The binder covered a surface made mostly of β-strands on a DUF5666 domain-containing protein from Haladaptatus. Acidic side chains were plentiful there, interspersed with arginines and a few nonpolar residues, and the adjoining loops contributed a leucine and a tryptophan.

Target sequence: MTLVQTLGDVELGERIRMTVDGDSTIEGEATPVDYDPEERLRVEIDGEEDSRVRRDVRADRKNGDWTTPKVRRYTPNQGDWAVRGVVTDVRIEER

Starting design, an 84-residue minibinder: NESPEEKAVRYLFRIVQSALEISPEAVRRNLEKYMPAEIIEKYGDSIVEKADLSEELKKEYLELLKEVGKRKRREEERERGRRR

Computed backbone of the complex, before any changes:
């Protein structure tokens, strides 16, 4: 399955683990999930100690092709989302 | 430990807070698929008010939550009737 297909199968509240740029790992609960197989994927990840810091993974479909999913991070003092790296592997953790 | 109700309220907040990042259709889909009607009805107004959204968006999402809550209430009542 592709990275997009795996992320698109995530249900609200499932825990996911991702490898970013081939070397670092992030994990957390998916809340919420936005997957349109023809247009876009966004999954927000909960799990930061500071609840004002948010992370998501995003990909878009352009001309039939998906962009590589990227992790983004939001901090209150910047007031915007910044790309932190490329998702290289994803796993939905079992209970 | 977080109760199931507290967890549902936390999820409701995160769905609504994402309104600037995802489409109204995606918000509706998450609410319809995952959120019990009673949680939307009981906590929806306070959650929208707490969200970091413009007053215009707050009005829009108050209407959306009301509509979704009514629809989910009917679905849950129909489901219970079918099992009886």
């Amino acid at each position: 399955m592709t990275l997009v297909q795996t992320l698109g199968d995530v249900e609200l509240g499932e825990r996911i683990r991702m490898t970013v740029d081939g070397d670092s790992t992030i994990e957390g609960e998916a809340t919420p999930v936005d997957y349109d197989p023809e247009e876009r994927l966004r999954v927000e990840i909960d799990g930061e100690e500071d609840s004002r810091v948010r992370r998501d993974v995003r990909a878009d479909r352009k001309n039939g092709d998906w962009t590589t999913p990227k992790v983004r991070r939001y901090t209150p003092n910047q007031g915007d989302w910044a790309v932190r790296g490329v998702v290289t592997d994803v796993r939905i953790e079992e209970r | 430990n977080e109760s199931p109700e507290e967890k549902a309220v936390r999820y409701l907040f995160r769905i609504v807070q994402s309104a600037l990042e995802i489409s109204p259709e995606a918000v509706r889909r998450n609410l319809e698929k995952y959120m019990p009607a009673e949680i939307i009805e009981k906590y929806g107004d306070s959650i929208v008010e707490k969200a970091d959204l413009s007053e215009e968006l707050k009005k829009e999402y108050l209407e959306l939550l009301k509509e979704v809550g009514k629809r989910k209430r009917r679905e849950e009542e129909r489901e219970r009737g079918r099992r009886r």

The binder met this surface with its first two helices and the loop between them. Each trial made one or more replacements in the incumbent, the best design so far, and was compared with it. All structures were computer models, and every effect on binding was predicted from those models, not measured.

## Trial 1: position 22

I22→K was predicted to diminish binding greatly. In the binder's first helix, I22 had rested against target D34. A lysine might seem a natural partner for an aspartate, but the variant could not be placed reliably on the target. The site may have needed a compact nonpolar side chain more than a complementary charge.

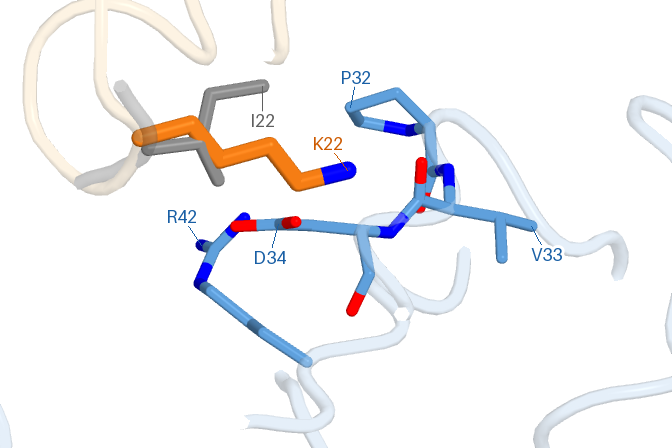
I22→K, overlaid on the earlier design's pose near target P32, V33, D34 and R42, with the old side chain gray, the new one orange and target residues blue. Throughout, dashed lines are the polar contacts of just the one model drawn; the description keeps to bonds found in a majority of the models.

## Trial 2: positions 10 and 21

R10→F + E21→D came out behind in the prediction. Both sites lay in the first helix. Binder R10 had formed salt bridges with target E29 and D46, whereas phenylalanine only lay against D46. At position 21, aspartate kept glutamate's packing on target R42 and W81 and its hydrogen bond to W81. It exchanged a salt bridge with R72 for bridges with R42 and R54, but sat close to the negative charge of E44. Either the lost pairing at 10 or the repulsion at 21 could have been responsible.

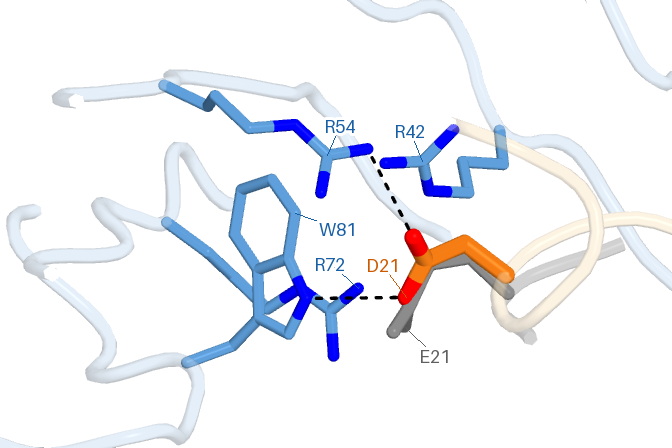
E21→D with target R42, R54, R72 and W81.

## Trial 3: positions 18 and 34

Predicted binding was weaker with S18→R + Y34→R. The binder's small S18 had sat against target P32, while Y34, in the second helix, had packed on target E11 and L12 and hydrogen-bonded to E11 and the L12 backbone. No dependable binding arrangement emerged. Crowding at 18 and loss of the ring at 34 were both plausible causes.

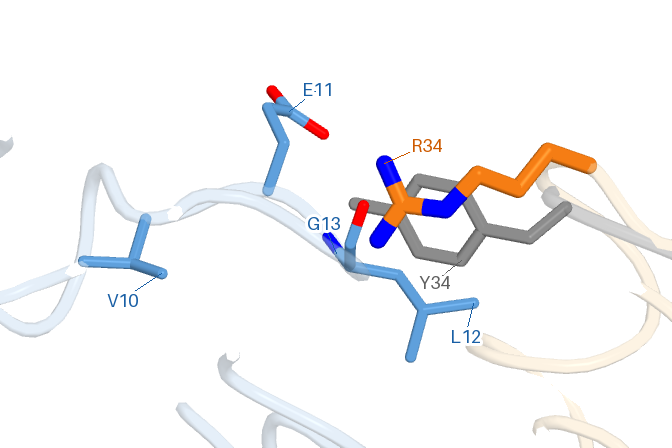
Y34→R, overlaid on the earlier design's pose beside target V10, E11, L12 and G13.

## Trial 4: position 15

I15→Y was expected to hurt badly. Binder I15, in the first helix, had only grazed target L12 and P32, yet with tyrosine the model of the complex became uncertain. Such light contact did not guarantee spare room: a large ring may have disturbed the interface or the binder's own packing.

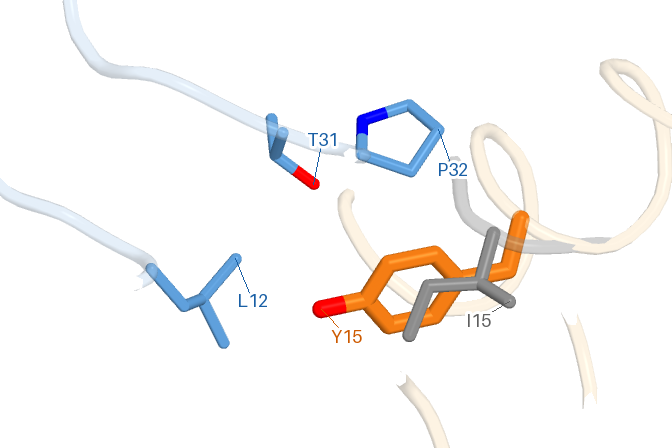
I15→Y near target L12, T31 and P32.

## Trial 5: positions 15 and 21

I15→V + E21→L fell far behind in the prediction, and the binder's placement was unreliable. Valine shortened the side chain near target L12 and P32. Leucine could reproduce neither the salt bridge from binder E21 to target R72 nor the hydrogen bond to W81. That was the more obvious chemical loss, although the pair did not isolate it.

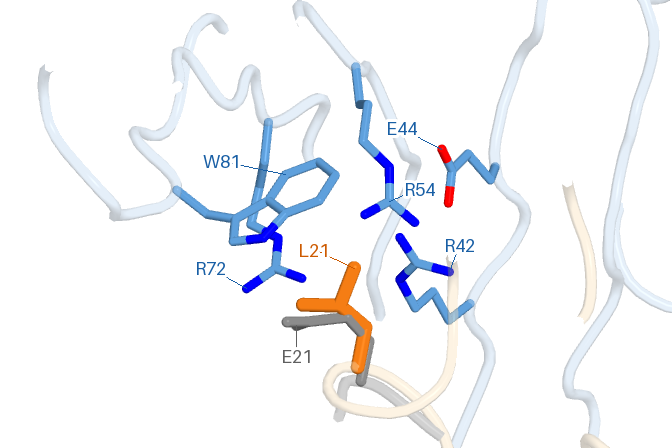
E21→L among target R42, E44, R54, R72 and W81.

## Trial 6: positions 14 and 21

R14→I + E21→S was predicted to be very harmful. Binder R14, in the first helix, had hydrogen-bonded to target T31, packed on T31 and D46, and formed salt bridges with E44 and D46. The replacements removed its positive charge together with the negative charge of binder E21, probably stripping much of the helix's electrostatic match to the target. No trustworthy pose was found.

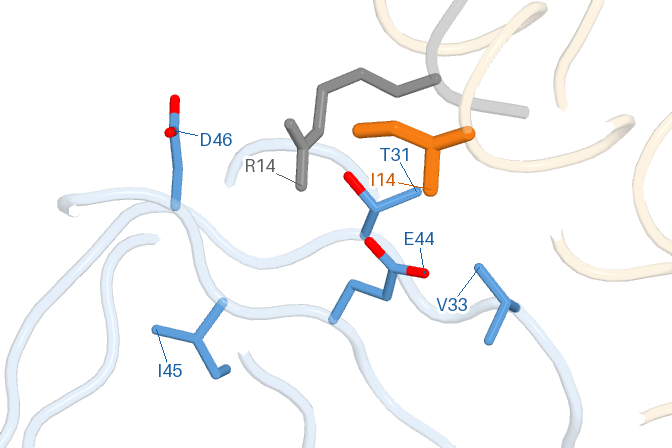
R14→I with target T31, V33, E44, I45 and D46.

## Trial 7: positions 15 and 34

Predicted binding was much weaker for I15→L + Y34→Q, which left the docking uncertain. Leucine kept the size of binder I15 but moved its branch point. Glutamine could in principle hydrogen-bond as Y34 had, but offered no flat ring to lay against target E11 and L12. Shape may have mattered at either site.

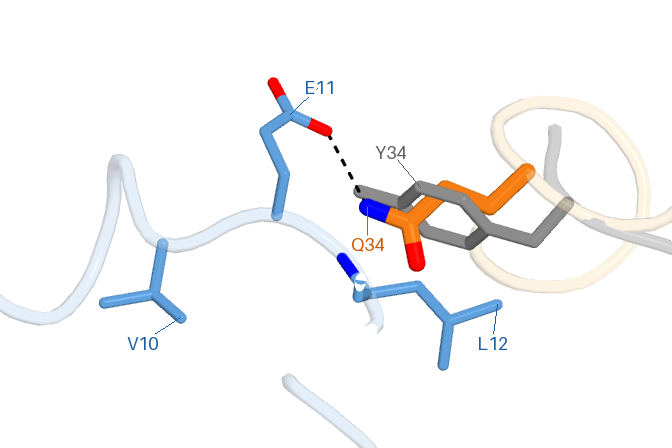
Y34→Q beside target V10, E11 and L12.

## Trial 8: positions 10 and 21

R10→K + E21→A was expected to hurt. Lysine preserved the charge of binder R10, though not the broad guanidinium group that had engaged target E29 and D46. Alanine removed the carboxylate that had reached target R72 and W81. With no reliable model of the complex, the contribution of each remained unclear.

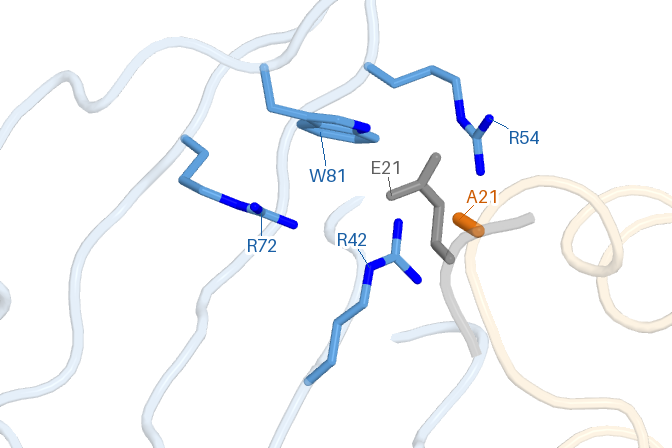
E21→A facing target R42, R54, R72 and W81.

## Trial 9: positions 14 and 15

The prediction put R14→I + I15→V behind the incumbent. Isoleucine at 14 packed on target T31 and P32, and valine at 15 on P32, but the salt bridges to E44 and D46 and the hydrogen bond to T31 disappeared. Elsewhere, binder S18 gained a hydrogen bond to target E44, and binder Y11 lost contact with target G13. Nonpolar packing seemed a poor substitute for arginine beside these acids, though valine may have shared the cost.

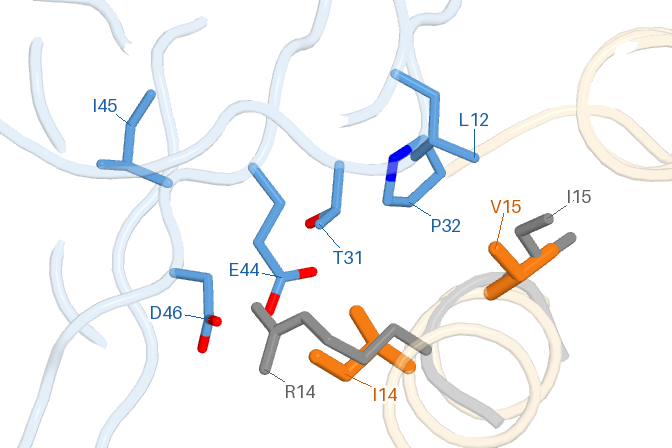
R14→I + I15→V with target L12, T31, P32, E44, I45 and D46.

## Trial 10: positions 23 and 34

S23→L + Y34→R was predicted to diminish binding sharply, and no convincing pose was obtained. Binder S23, in the loop between the first two helices, had hydrogen-bonded to target R40, which a leucine side chain could not do. Arginine again displaced the tyrosine that had lain on target E11 and L12. Every variant lacking Y34 had now done poorly, but each had carried another replacement too.

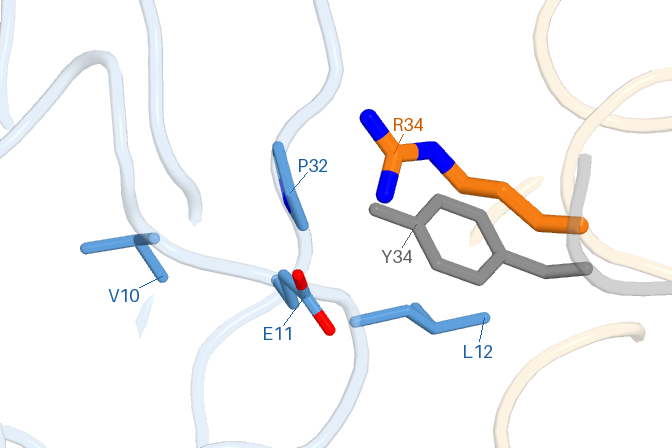
Y34→R near target V10, E11, L12 and P32.

## Trial 11: position 11

Y11→R was predicted to boost binding, and the variant became the incumbent. In the first helix, tyrosine had packed on target L12, G13 and T31 and hydrogen-bonded to E29. Arginine kept the packing on L12 and T31 and formed a salt bridge with E29, so it probably suited the site by adding charge while retaining a long stem for packing. Binder I15 also settled onto target L12, I22 reached P32, and S18 hydrogen-bonded to E44, although Y34 lost its bond to the L12 backbone.

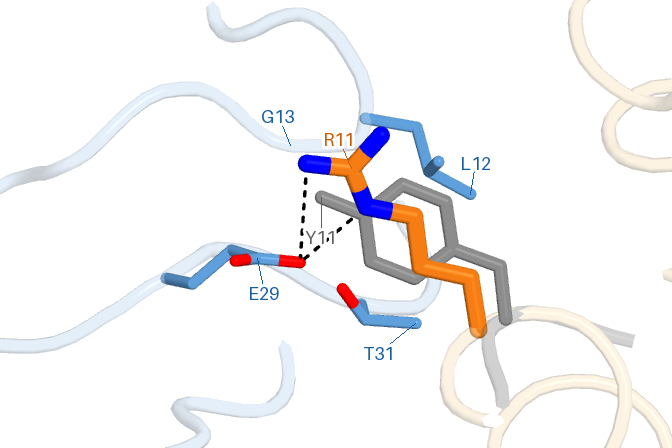
Y11→R with target L12, G13, E29 and T31.

## Trial 12: positions 15 and 30

I15→V + N30→Y came out far behind in the prediction. In the incumbent, I15 had packed on target L12, while N30, in the second helix, had touched target L12 and P32 and hydrogen-bonded to the backbone of V33. A backbone partner demands close approach, which a bulky tyrosine may have prevented. The variant's pose was too uncertain to confirm this, and valine could also have contributed.

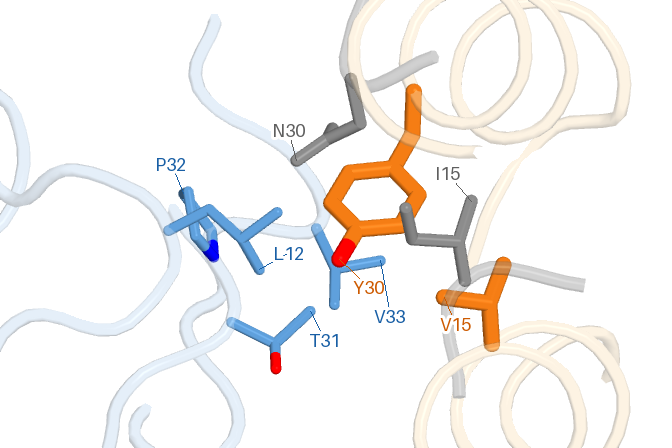
N30→Y + I15→V near target L12, T31, P32 and V33.

## Trial 13: positions 18 and 52

Predicted binding was stronger with S18→A + D52→N, and both replacements were carried forward. Alanine kept the contact with target P32 but gave up serine's hydrogen bond to E44, and binder R11 stopped packing on target T31. In a binder loop, D52 had made no lasting target contact, and N52 only brushed target Y74. These contacts did not readily explain the gain. Alanine's preference for helices or the removal of a negative charge near an acidic target might have helped, but neither replacement was tested alone.

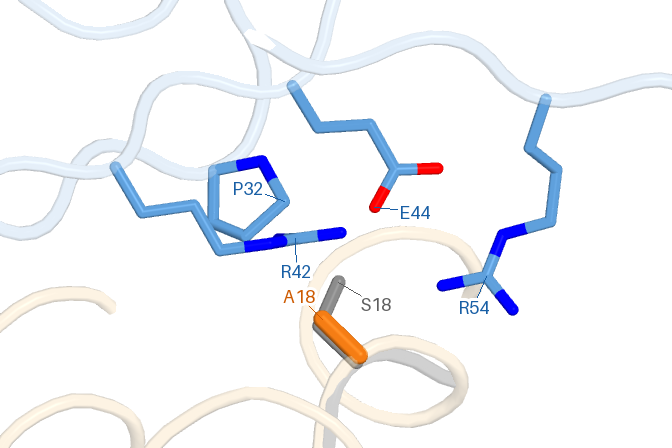
S18→A with target P32, R42, E44 and R54.

## Trial 14: position 23

S23→G was expected to help, and it joined the incumbent. By this stage binder S23 no longer held a steady target contact, and glycine made none either. Nearby, binder Q17 gained a hydrogen bond to target R54 and I22 packed on R42, while N30 lost contact with P32. The effect was probably indirect: glycine allows backbone angles that other residues resist, and may have let the loop position the helices more comfortably.

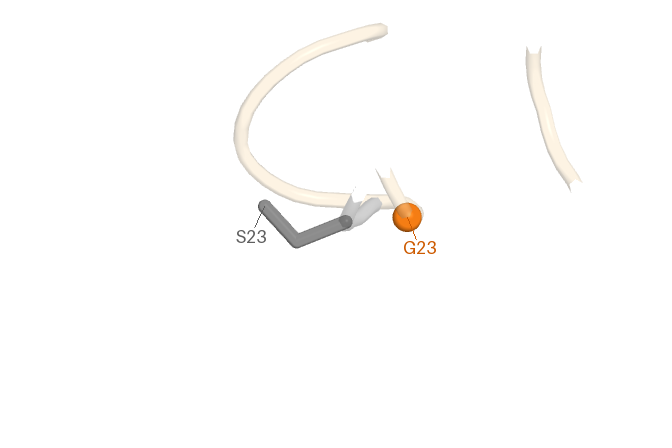
S23→G, with no target residue close enough to be drawn.

## Trial 15: positions 21 and 47

E21→D + I47→V was predicted to be harmful. Binder E21 had packed on target R42 and W81, hydrogen-bonded to W81 and, in this incumbent, formed a salt bridge with R54. Aspartate kept all of this and added a bridge to R42, but again lay near target E44, whose repulsion may have outweighed the extra pairing. Position 47, in the third helix, had no persistent target contact with either residue, though an effect on the binder's fold could not be excluded.

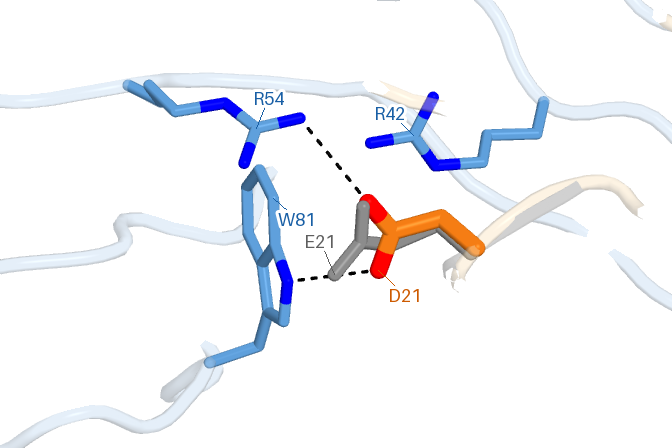
E21→D with target R42, R54 and W81.

## Trial 16: position 33

K33→R left predicted binding about the same, so the incumbent kept its lysine. From the second helix, either side chain formed a salt bridge with target E11, suggesting that the positive charge mattered more than the group carrying it.

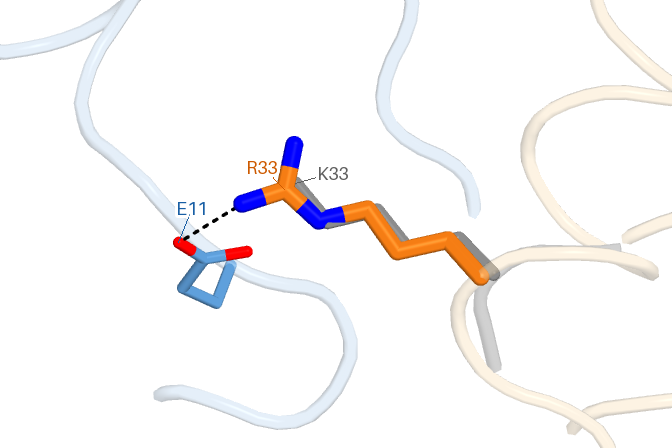
K33→R with target E11.

## Trial 17: position 15

With I15→M, predicted binding was weaker. Methionine packed on target L12 as isoleucine had. Binder Y34 regained its hydrogen bond to the L12 backbone, but Q17 lost its bond to target R54. The local contacts did little to explain the outcome. Since variants with tyrosine, valine and leucine had also trailed, the site may have depended on isoleucine's particular size and branching.

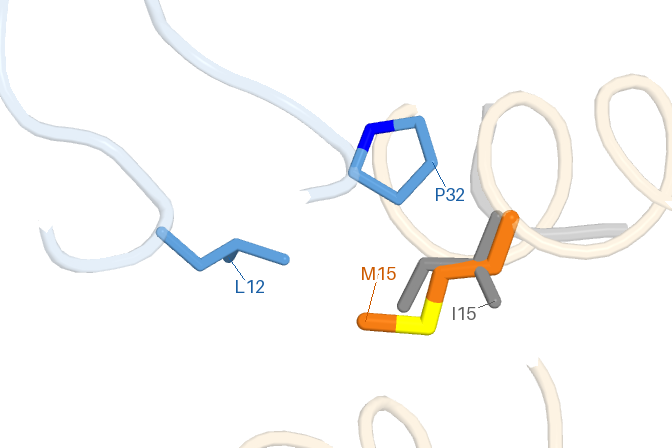
I15→M with target L12 and P32.

## The resulting design and what the target favored

The best design overall carried Y11→R + S18→A + S23→G + D52→N. It came out far ahead of the start in the prediction, with a confidently modelled interface.

Final sequence: NESPEEKAVRRLFRIVQAALEIGPEAVRRNLEKYMPAEIIEKYGDSIVEKANLSEELKKEYLELLKEVGKRKRREEERERGRRR

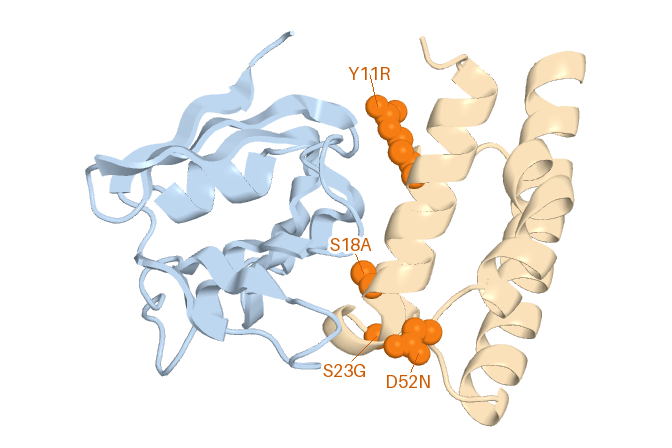
The whole final complex, with the target pale blue, the binder pale orange and the side chains that differ from the start as orange spheres.

The predictions favored arginines at binder positions 10, 11 and 14, facing the target's acidic E29, E44 and D46, with the most direct evidence at 11. Farther along that helix they favored the opposite charge: glutamate at 21, paired with target R54 and lying against R42 and W81, with binder Q17 also bonding to R54. They preferred isoleucine at 15 against target L12 and at 22 against P32, D34 and R42, a small residue at 18 over P32, and glycine in the loop at 23.

On the second helix, the favored design placed A26 and R29 against target D34, N30 at the V33 backbone, a positive charge at 33 beside E11, and tyrosine at 34 over E11, L12 and V33.

The predictions most clearly disfavored lysine at 22 and tyrosine or methionine at 15. Less certainly, because the replacements came in pairs, they argued against bulk at 18, 23 or 30, shortening or neutralizing E21, replacing R10 or R14, and giving up the ring of Y34.